# Notebook: a 73-residue minibinder against a Streptomyces NUDIX domain-containing protein

Target, a NUDIX domain-containing protein from Streptomyces: MGAAAVVTNSSGDIFLGRSIRGMRELPGGRVEAGESAQAAVVRELAEGTGPTAYEEDAHVITILHDDRLDMRRISPVIRVTDWEGEPVLRGPERFSRWEWHPLHTLATLGRIFMPSAQALNAVWPGTLPGLPPIHSYPCAVAVPSRARRAGRGHAAARPDG

Starting binder: NKKRIIKELEEAIKTVEKLMKKYKKNKKELKEFLNFLKSLLKQVKKGKFLPDAKQLLKAAKQIIKEFKKYAKQ

Predicted structure:
Amino acid sequence: MGAAAVVTNSSGDIFLGRSIRGMRELPGGRVEAGESAQAAVVRELAEGTGPTAYEEDAHVITILHDDRLDMRRISPVIRVTDWEGEPVLRGPERFSRWEWHPLHTLATLGRIFMPSAQALNAVWPGTLPGLPPIHSYPCAVAVPSRARRAGRGHAAARPDG
Amino acid sequence: NKKRIIKELEEAIKTVEKLMKKYKKNKKELKEFLNFLKSLLKQVKKGKFLPDAKQLLKAAKQIIKEFKKYAKQ
């Protein structure tokens, strides 16, 4: 099972890797035996990019089901709400660099790895038109980019019981 | 409401296991989904991710409903 990480900065930009083949993709990877999807995303971020995140700050925001015959997979999409450190390139054999992209520019980026494009469009419908159909089962109540704003400078603005 | 979430997760796991026995197609994706549910149950039993678990259960029930349609076809 593959899990994808949606990481945003204080400006709401999306964290993407550029593969050595010239595609952009979300950080993430396979969920290993006995590992949660949240743990897998945290591990893959540390291994590939360097930032330290914690499982309690990793939330499944949707589950994707691709039921096309040759794709057939379940893919959790995980929002990371807090992290420490600066991205560095670790594993240059797969990625050439890490990038921050404004949401409104995603459609102009050229080639995006299809599962990453489907995940991004499921989280922000309409940002990447023309994708193959996929089932999306939302699990989050709030808009993901708003919950990450300003390093929680707006925490507890309104308590709700 | 940890106890209710655990009970519903256990029921969902049993349902997916029954679907895997009855419906031989799509066994790979059903296995992946089963492992996801088992991992979520383990997290909830340890008191992790309880606020998320309710919404994940809702999503899981919708996915199971979709798999049941395949089993009938």
């Amino acid at each position: 099972m593959g899990a994808a990480a949606v990481v945003t900065n204080s400006s709401g930009d999306i964290f993407l890797g550029r593969s050595i083949r010239g595609m952009r993709e979300l950080p993430g990877g396979r969920v290993e035996a006995g590992e949660s999807a949240q743990a897998a995303v945290v591990r893959e971020l540390a291994e590939g990019t360097g930032p330290t995140a914690y499982e309690e700050d990793a939330h499944v925001i949707t589950i994707l089901h691709d039921d096309r015959l040759d794709m057939r997979r379940i893919s959790p999409v995980i929002r990371v709400t807090d992290w420490e450190g600066e991205p560095v390139l670790r594993g240059p054999e797969r990625f050439s660099r890490w990038e921050w992209h404004p949401l409104h520019t995603l459609a102009t980026l050229g080639r995006i790895f299809m599962p990453s494009a489907q995940a991004l469009n499921a989280v922000w419908p309409g940002t990447l038109p023309g994708l193959p159909p996929i089932h999306s089962y939302p699990c989050a109540v709030a808009v993901p980019s708003r919950a990450r704003r300003a390093g929680r400078g707006h925490a507890a603005a309104r308590p709700d019981g | 409401n940890k106890k209710r979430i655990i009970k519903e997760l256990e029921e969902a796991i049993k349902t997916v296991e029954k679907l895997m026995k009855k419906y031989k197609k799509n066994k790979k994706e059903l296995k992946e989904f089963l492992n996801f549910l088992k991992s979520l149950l383990k997290q909830v039993k340890k008191g992790k991710f309880l606020p998320d678990a309710k919404q994940l259960l809702k999503a899981a029930k919708q996915i199971i409903k979709e798999f049941k349609k395949y089993a009938k076809q």

All structures and binding outcomes below were computed by models; none was measured.

## I63L + Y70M

With the starting design as the parent and baseline, I63L + Y70M was predicted to keep affinity for the target about level. The parent stayed as it was. Both positions lie on the binder's helix 3. Binder I63 had rested against the target's I63 and Y137; L63 kept Y137 but exchanged target I63 for H65. Y70 had touched target D67 and hydrogen-bonded to it, while M70 met H65 instead. Elsewhere, binder S39 gained hydrogen bonds to the backbone of target E35 and S36, N26 lost R72, and Q55 moved from C139 to A140. The level result may reflect the similar size and greasiness of isoleucine and leucine, with the gains offsetting the lost tyrosine bond.

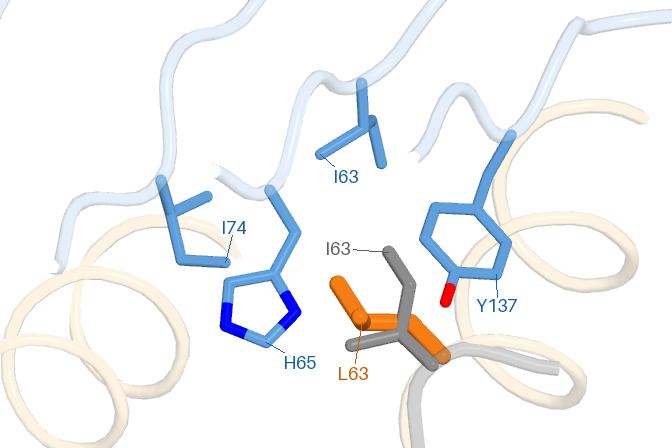
Close-up of I63L, with the old side chain in gray, the new one in orange, and target residues I63, H65, I74 and Y137 in blue. Each close-up shows one of several predicted models, with close polar atoms joined by dashes; the description keeps to bonds found in a majority of the models.

## K28E + F49L + D52Q

The complex between the target and the K28E + F49L + D52Q variant was predicted to bind more tightly than the parent. All three edits were carried forward into a new parent. Position 28, on helix 2, had no steady target contact before or after. In the loop before helix 3, F49 had leaned on target E55; L49 made only a slight contact with Q38. At the start of helix 3, D52 had hydrogen-bonded to target H59, whereas Q52 bonded to the backbone of V60 and rested on V141. Y70 also gained contact with H65, and N26 lost R72. Glutamine's longer, uncharged amide probably suited this stretch of exposed backbone, but the three edits were never separated, so none can claim the gain.

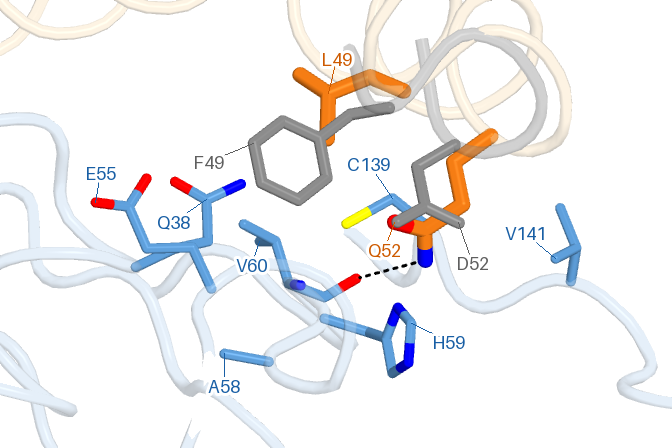
Close-up of F49L + D52Q, with target residues Q38, E55, A58, H59, V60, C139 and V141.

## E29N + Q43S + Q52H

E29N + Q43S + Q52H left the binder a far weaker one, by prediction, and the parent was kept. On helix 2, E29 had hydrogen-bonded to target H65 and lain against R72. N29 stayed on R72 and bonded to its backbone, but lost H65. Q43, also on helix 2, had hydrogen-bonded to target Q38; S43 reached nothing steadily. On helix 3, H52 gave up the V60 backbone bond and the V141 contact for contact with H59. F67 lost H65 as well, while E32 gained a salt bridge with target R30. One likely factor is that asparagine lacks the negative charge glutamate offers beside R72.

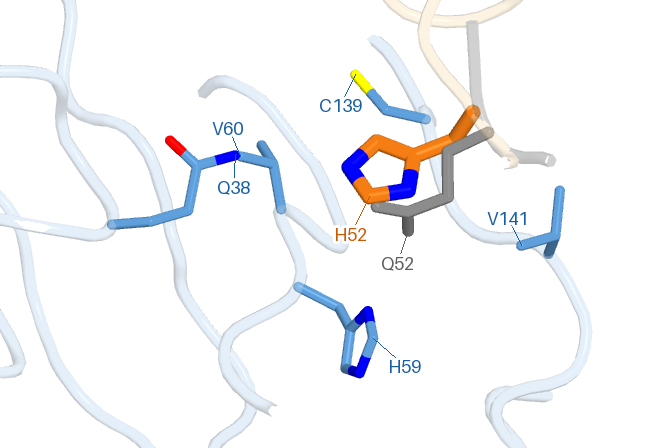
Close-up of Q52H, with target residues Q38, H59, V60, C139 and V141.

## E29V + F67H

The E29V + F67H variant of the binder lost affinity in the prediction, so the parent stood. V29 kept contact with target R72 and added I74, but the hydrogen bond to H65 was gone. On helix 3, F67 had covered both H65 and I74; H67 kept only H65. Y70 lost H65 too. Several contacts appeared elsewhere: binder E32 formed a salt bridge with R30, F36 met A37, and Q52 touched V60. These did not make up the difference. Valine, being uncharged, probably offers R72 less than glutamate does, though the histidine may have contributed as well.

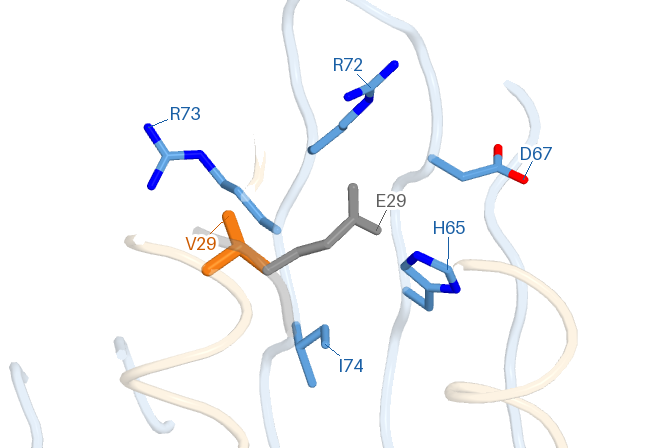
Close-up of E29V, with target residues H65, D67, R72, R73 and I74.

## E32D + A59P

With the parent as the baseline, E32D + A59P raised predicted affinity for the target, and both edits were carried forward. On helix 2, E32 had touched target M1 and hydrogen-bonded to the backbone of I74; the shorter D32 kept only M1. On helix 3, A59 had grazed I63, Y137, P138 and C139 of the target, while P59 settled firmly on Y137 and C139. N26 regained R72, F36 gained A37, and S39 bonded to the backbone of E35. Q52 lost its V60 backbone bond and V141, and Q55 lost C139. Proline's larger nonpolar surface probably suits Y137 better than alanine's small one, but the two edits were not tested apart.

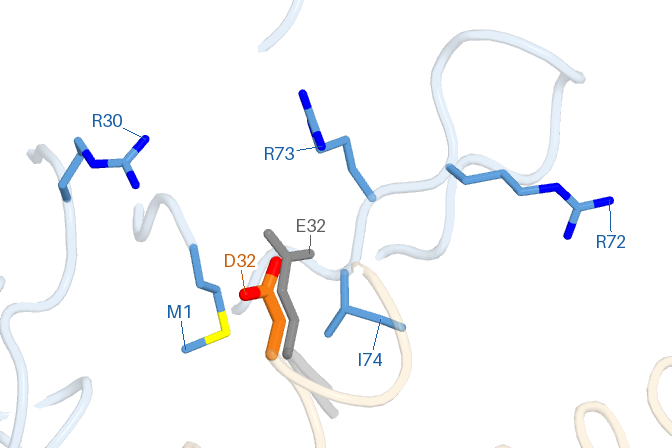
Close-up of E32D, with target residues M1, R30, R72, R73 and I74.

## Q52G + Q55I

The complex between the target and the Q52G + Q55I variant was predicted to bind far less tightly than the parent, which was kept. Both positions are on helix 3. In the parent, Q52 now hydrogen-bonded to the backbone of target E55, E56 and A58 and lay against H59, and Q55 hydrogen-bonded to H59. The model found no dependable placement for this variant, so its new contacts are unknown. The likely cause is lost hydrogen bonding: glycine has no side chain, and isoleucine's is entirely nonpolar.

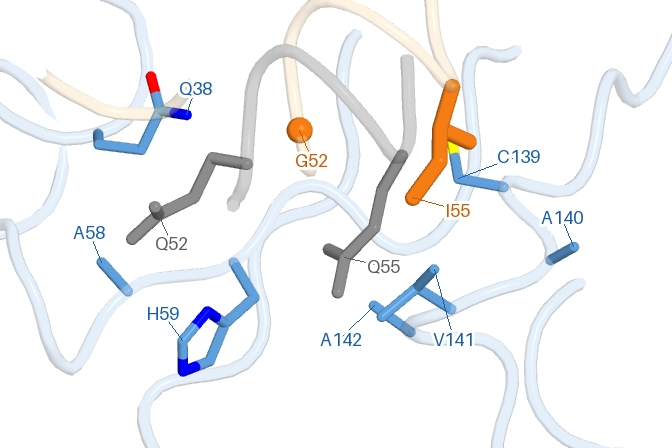
Close-up of Q52G + Q55I, with target residues Q38, A58, H59, C139, A140, V141 and A142.

## K18E + E29P + S39G

K18E + E29P + S39G left the binder a weaker one, by prediction, and the parent was retained. Position 18, on helix 1, had no steady target contact with either residue. E29 had held a salt bridge with target R72 and a hydrogen bond to H65; P29 merely lay against M71 and R72. On helix 2, S39 had hydrogen-bonded to the backbone of E35, and G39 only grazed E35 and S36. N26 lost R72, and Q52 lost its bonds to the backbone of E55 and A58. Q43 gained a hydrogen bond to E55, and L49 gained Q38. The uncharged proline could not pair with R72, which probably explains part of the drop.

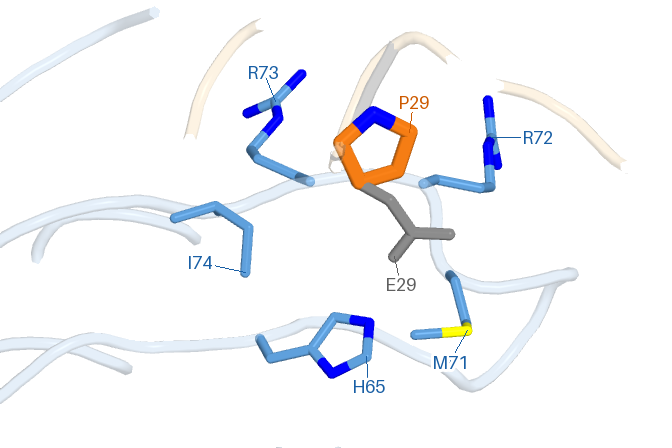
Close-up of E29P, with target residues H65, M71, R72, R73 and I74.

## E29Q + F36L + L56F

The E29Q + F36L + L56F variant of the binder lost much of its predicted affinity, and the parent stayed. In the parent, E29 paired with target R72 and H65. F36, on helix 2, filled a greasy patch formed by M1, A37, V60, I63 and P76. L56, on helix 3, sat against V60, I63 and C139. No trustworthy pose emerged for the variant, so the contacts cannot say which edit mattered. Swapping ring for branched chain at 36, and the reverse at 56, may have disturbed the fit of this nonpolar area.

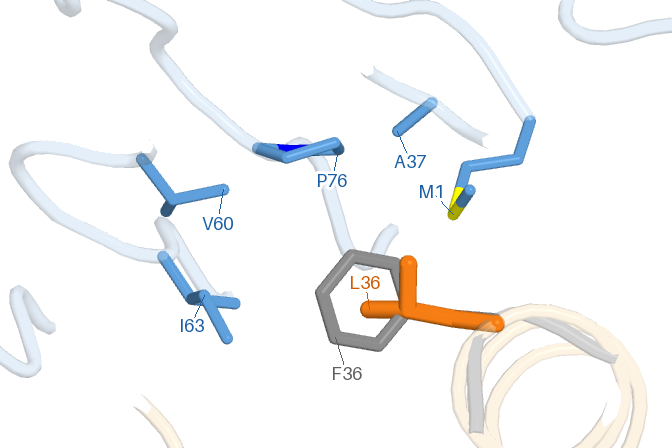
Close-up of F36L, with the variant laid onto the earlier design's pose and target residues M1, A37, V60, I63 and P76.

## F36Y + L49F + E66W

With the parent as the baseline, F36Y + L49F + E66W lowered predicted affinity for the target by a large margin, and none of it was carried forward. Y36 kept target M1, A37 and I63 but lost V60 and P76. F49 held on to E55 and added Q38. On helix 3, E66 had only brushed Y137, whereas W66 reached H65 and D67 and hydrogen-bonded to H135. Against those gains, E29 lost its contact with H65, and Q52 lost its bonds to the backbone of E55 and E56. Tyrosine's polar hydroxyl is a plausible misfit in the nonpolar patch around position 36, but the other two edits may share the blame.

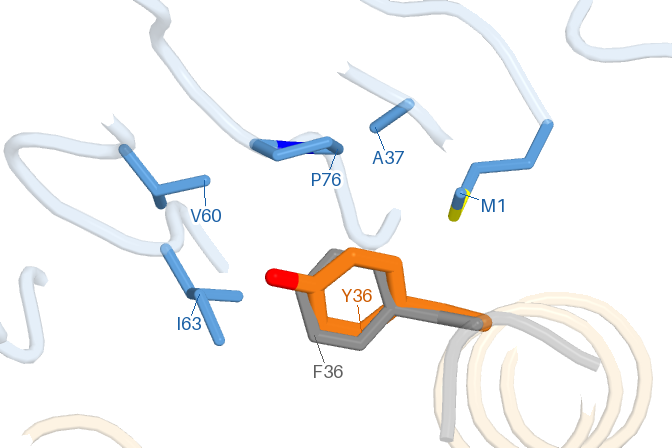
Close-up of F36Y, with target residues M1, A37, V60, I63 and P76.

## N26A + K42S

The complex between the target and the N26A + K42S variant was predicted to bind less tightly than the parent, which was kept. N26, in the loop before helix 2, had rested on target R72; A26 touched nothing steadily. K42, on helix 2, had only skimmed G34, and S42 lost even that. E29 also lost its hydrogen bond and contact with H65, and Y70 no longer lay against D67. Alanine is probably too small and nonpolar to replace asparagine beside R72, though the serine edit was not separated from it.

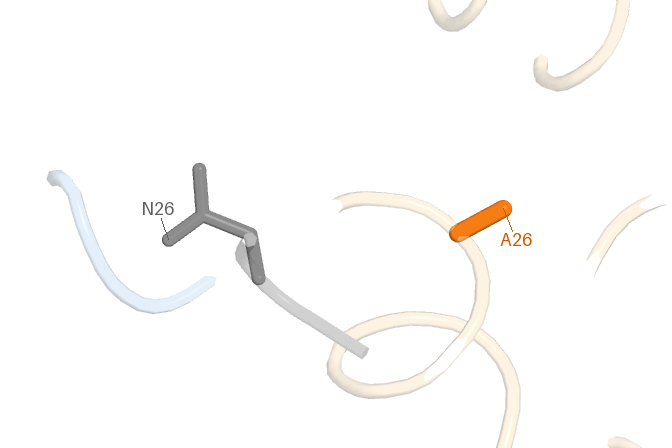
Close-up of N26A, with the old binder laid onto the new pose and no target residue close enough to be drawn.

## Q43Y + L49N + I63W

Q43Y + L49N + I63W left the binder a far weaker one, by prediction, and the parent stood. Q43 had made slight contact with target S36 and E55, L49 had leaned on E55, and binder I63 had sat against the target's I63 and Y137. The variant's position on the target could not be settled, so no new contacts can be read. Tryptophan is much bulkier than isoleucine and may not fit at position 63, but either of the other edits could also have contributed.

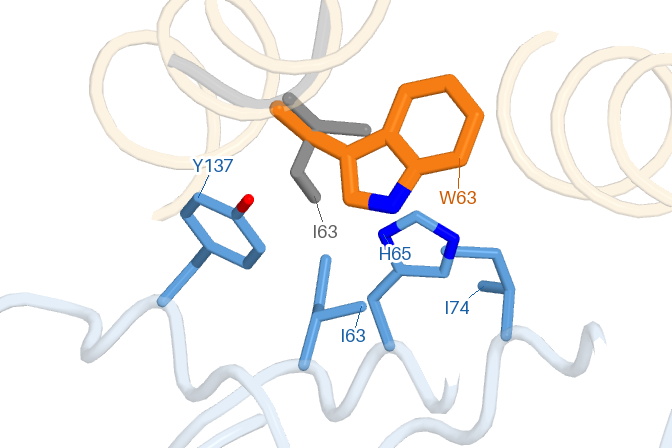
Close-up of I63W, with the variant laid onto the earlier design's pose and target residues I63, H65, I74 and Y137.

## D32E + F33L + F67Y

The D32E + F33L + F67Y variant of the binder lost a great deal of predicted affinity, so the parent was unchanged. D32E restored the starting residue at a position that touched target M1. F33, on helix 2, had lightly met I63 and I74, and F67 had covered H65 and I74. The model gave no reliable arrangement for this variant, leaving the contacts silent on the cause. Tyrosine's added hydroxyl may sit poorly near the nonpolar I74, but that is only one candidate among three edits.

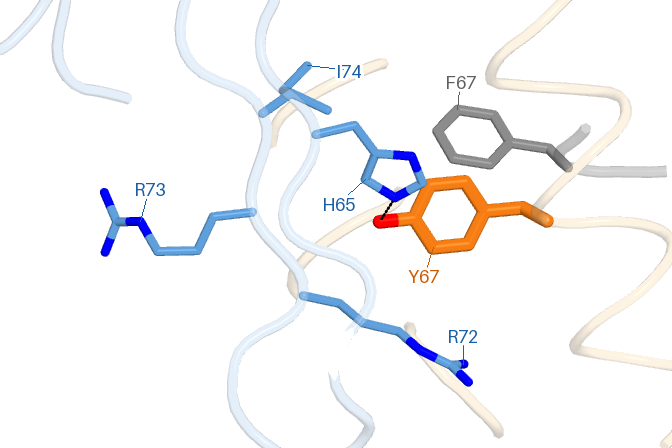
Close-up of F67Y, with target residues H65, R72, R73 and I74.

## L49A + I63M

With the parent as the baseline, L49A + I63M sharply lowered predicted affinity for the target, and the parent was kept. A49 lost the contact with target E55 and found nothing steady in its place. M63 kept the target's I63 and Y137 and added I74. Q52 gained V60 but lost its bonds to the backbone of E55 and E56, and F36 lost A37. Alanine is probably too short to do leucine's work at 49; the extra contact from methionine did not rescue the variant.

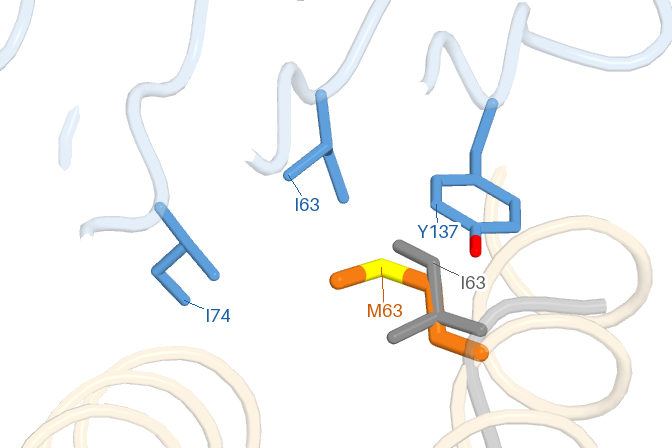
Close-up of I63M, with target residues I63, I74 and Y137.

## E29R + L49I + Q52P

The complex between the target and the E29R + L49I + Q52P variant was predicted to bind far less tightly than the parent, which remained in place. The parent's E29 paired with target R72, L49 touched E55, and Q52 bonded to the backbone of E55, E56 and A58. No consistent pose was found for the variant, so its contacts are unknown. The simplest inference is charge: R29 would place a positive group near the positive R72. Proline at 52 also removes the side-chain amide, so the blame cannot be assigned.

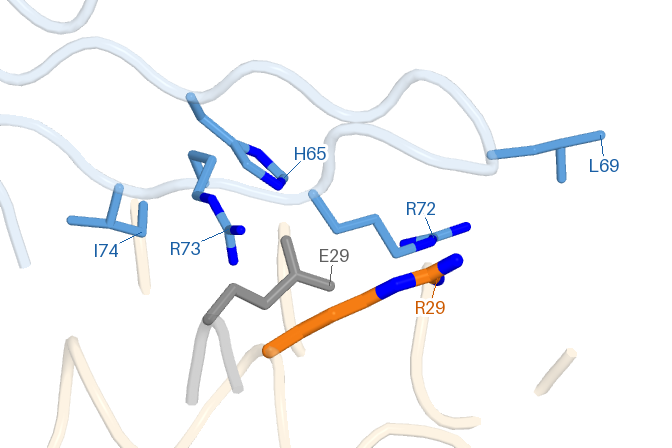
Close-up of E29R, with the variant laid onto the earlier design's pose and target residues H65, L69, R72, R73 and I74.

## D32N + F36W + Y70F

D32N + F36W + Y70F left the binder a weaker one, by prediction, and the parent was kept. N32 still touched target M1. W36 kept every contact of F36, added S36 and Q38, and hydrogen-bonded to Q38. F70 stayed against H65 and D67 and gained R72, but lost the hydrogen bond to D67. S39 bonded to the backbone of S36, L40 met S36, and L49 met E56. E29, however, lost H65 and its salt bridge with R72. Losing those polar and charged pairings probably outweighed the added contact area.

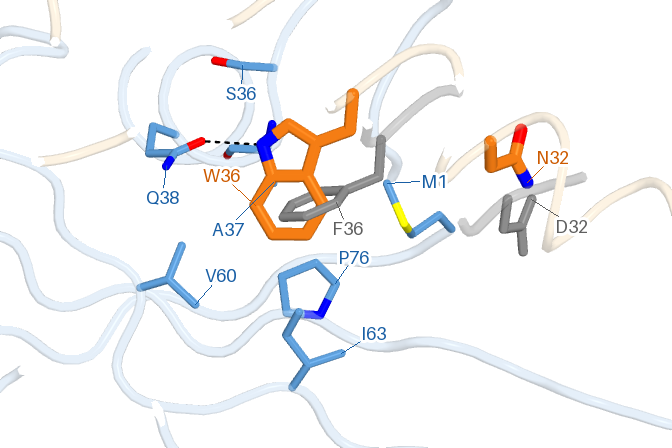
Close-up of D32N + F36W, with target residues M1, S36, A37, Q38, V60, I63 and P76.

## E29Q + Q52M + L56Q

The E29Q + Q52M + L56Q variant of the binder lost much of its predicted affinity, and the parent stayed. E29 had paired with target R72 and H65, Q52 had bonded to the backbone of E55, E56 and A58, and L56 had sat against V60, I63 and C139. The model could not place this variant with any assurance, so contacts offer no explanation. Each edit probably mismatched its surroundings in polarity or charge: neutral at 29, nonpolar at 52, polar at 56.

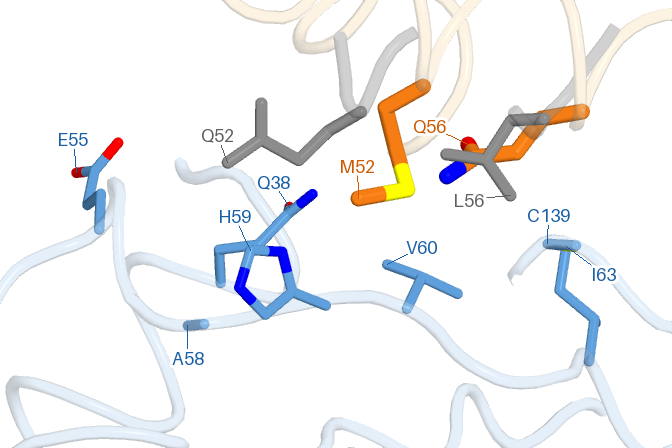
Close-up of Q52M + L56Q, with target residues Q38, E55, A58, H59, V60, I63 and C139.

## The best design

The best design overall was the E32D + A59P variant, which also carried K28E, F49L and D52Q. It was predicted to bind far more tightly than the starting design, through an interface modelled with confidence.

Final binder: NKKRIIKELEEAIKTVEKLMKKYKKNKEELKDFLNFLKSLLKQVKKGKLLPQAKQLLKPAKQIIKEFKKYAKQ

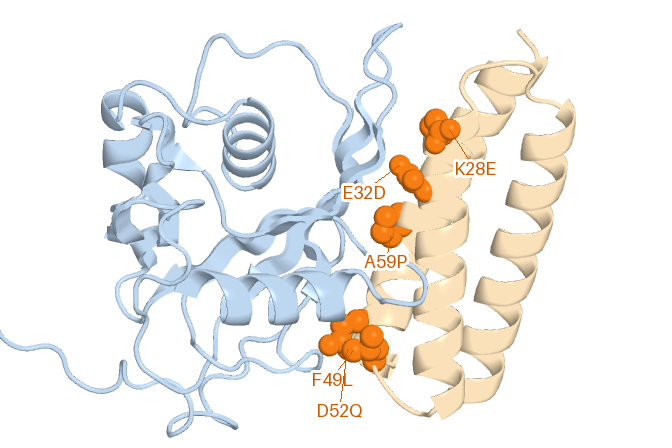
The whole final complex, with the target in pale blue, the binder in pale orange, and the side chains that differ from the start as orange spheres.

## What this target wants from a binder

The predictions favored a negative charge at binder position 29, facing target R72 and H65. Asparagine, valine, proline, glutamine and arginine all appeared in weaker variants, though always alongside other edits. N26 supports the same region, and its replacement by alanine came with a loss.

At 52, they favored glutamine, whose side chain can hydrogen-bond to the backbone of target E55, E56 and A58. Histidine, glycine, proline and methionine all came with large losses. Q55, bonded to H59, is best left polar, on the evidence of one paired edit.

The greasy patch of M1, A37, V60, I63 and P76 favored phenylalanine at 36. Leucine, tyrosine and tryptophan each came in weaker variants, even when tryptophan added contacts. Leucine at 56 belongs to the same nonpolar area; phenylalanine and glutamine there both accompanied large losses.

Near Y137, proline at 59 came with a gain, and a medium-sized branched side chain suited 63. Leucine there was tolerated, while methionine and tryptophan appeared in much weaker variants. At 67, phenylalanine was favored over histidine and tyrosine against H65 and I74. Tyrosine at 70 can bond to D67, but its importance is unsettled: methionine came with a level result, phenylalanine with a loss.

Leucine at 49 and aspartate at 32 belong to the best design, and every later replacement of either came with a loss, but never alone. The safest reading is to avoid removing the charge at 29, the amide at 52 or the nonpolar fit at 36 and 56, and not to count added contacts as a gain when they cost those pairings.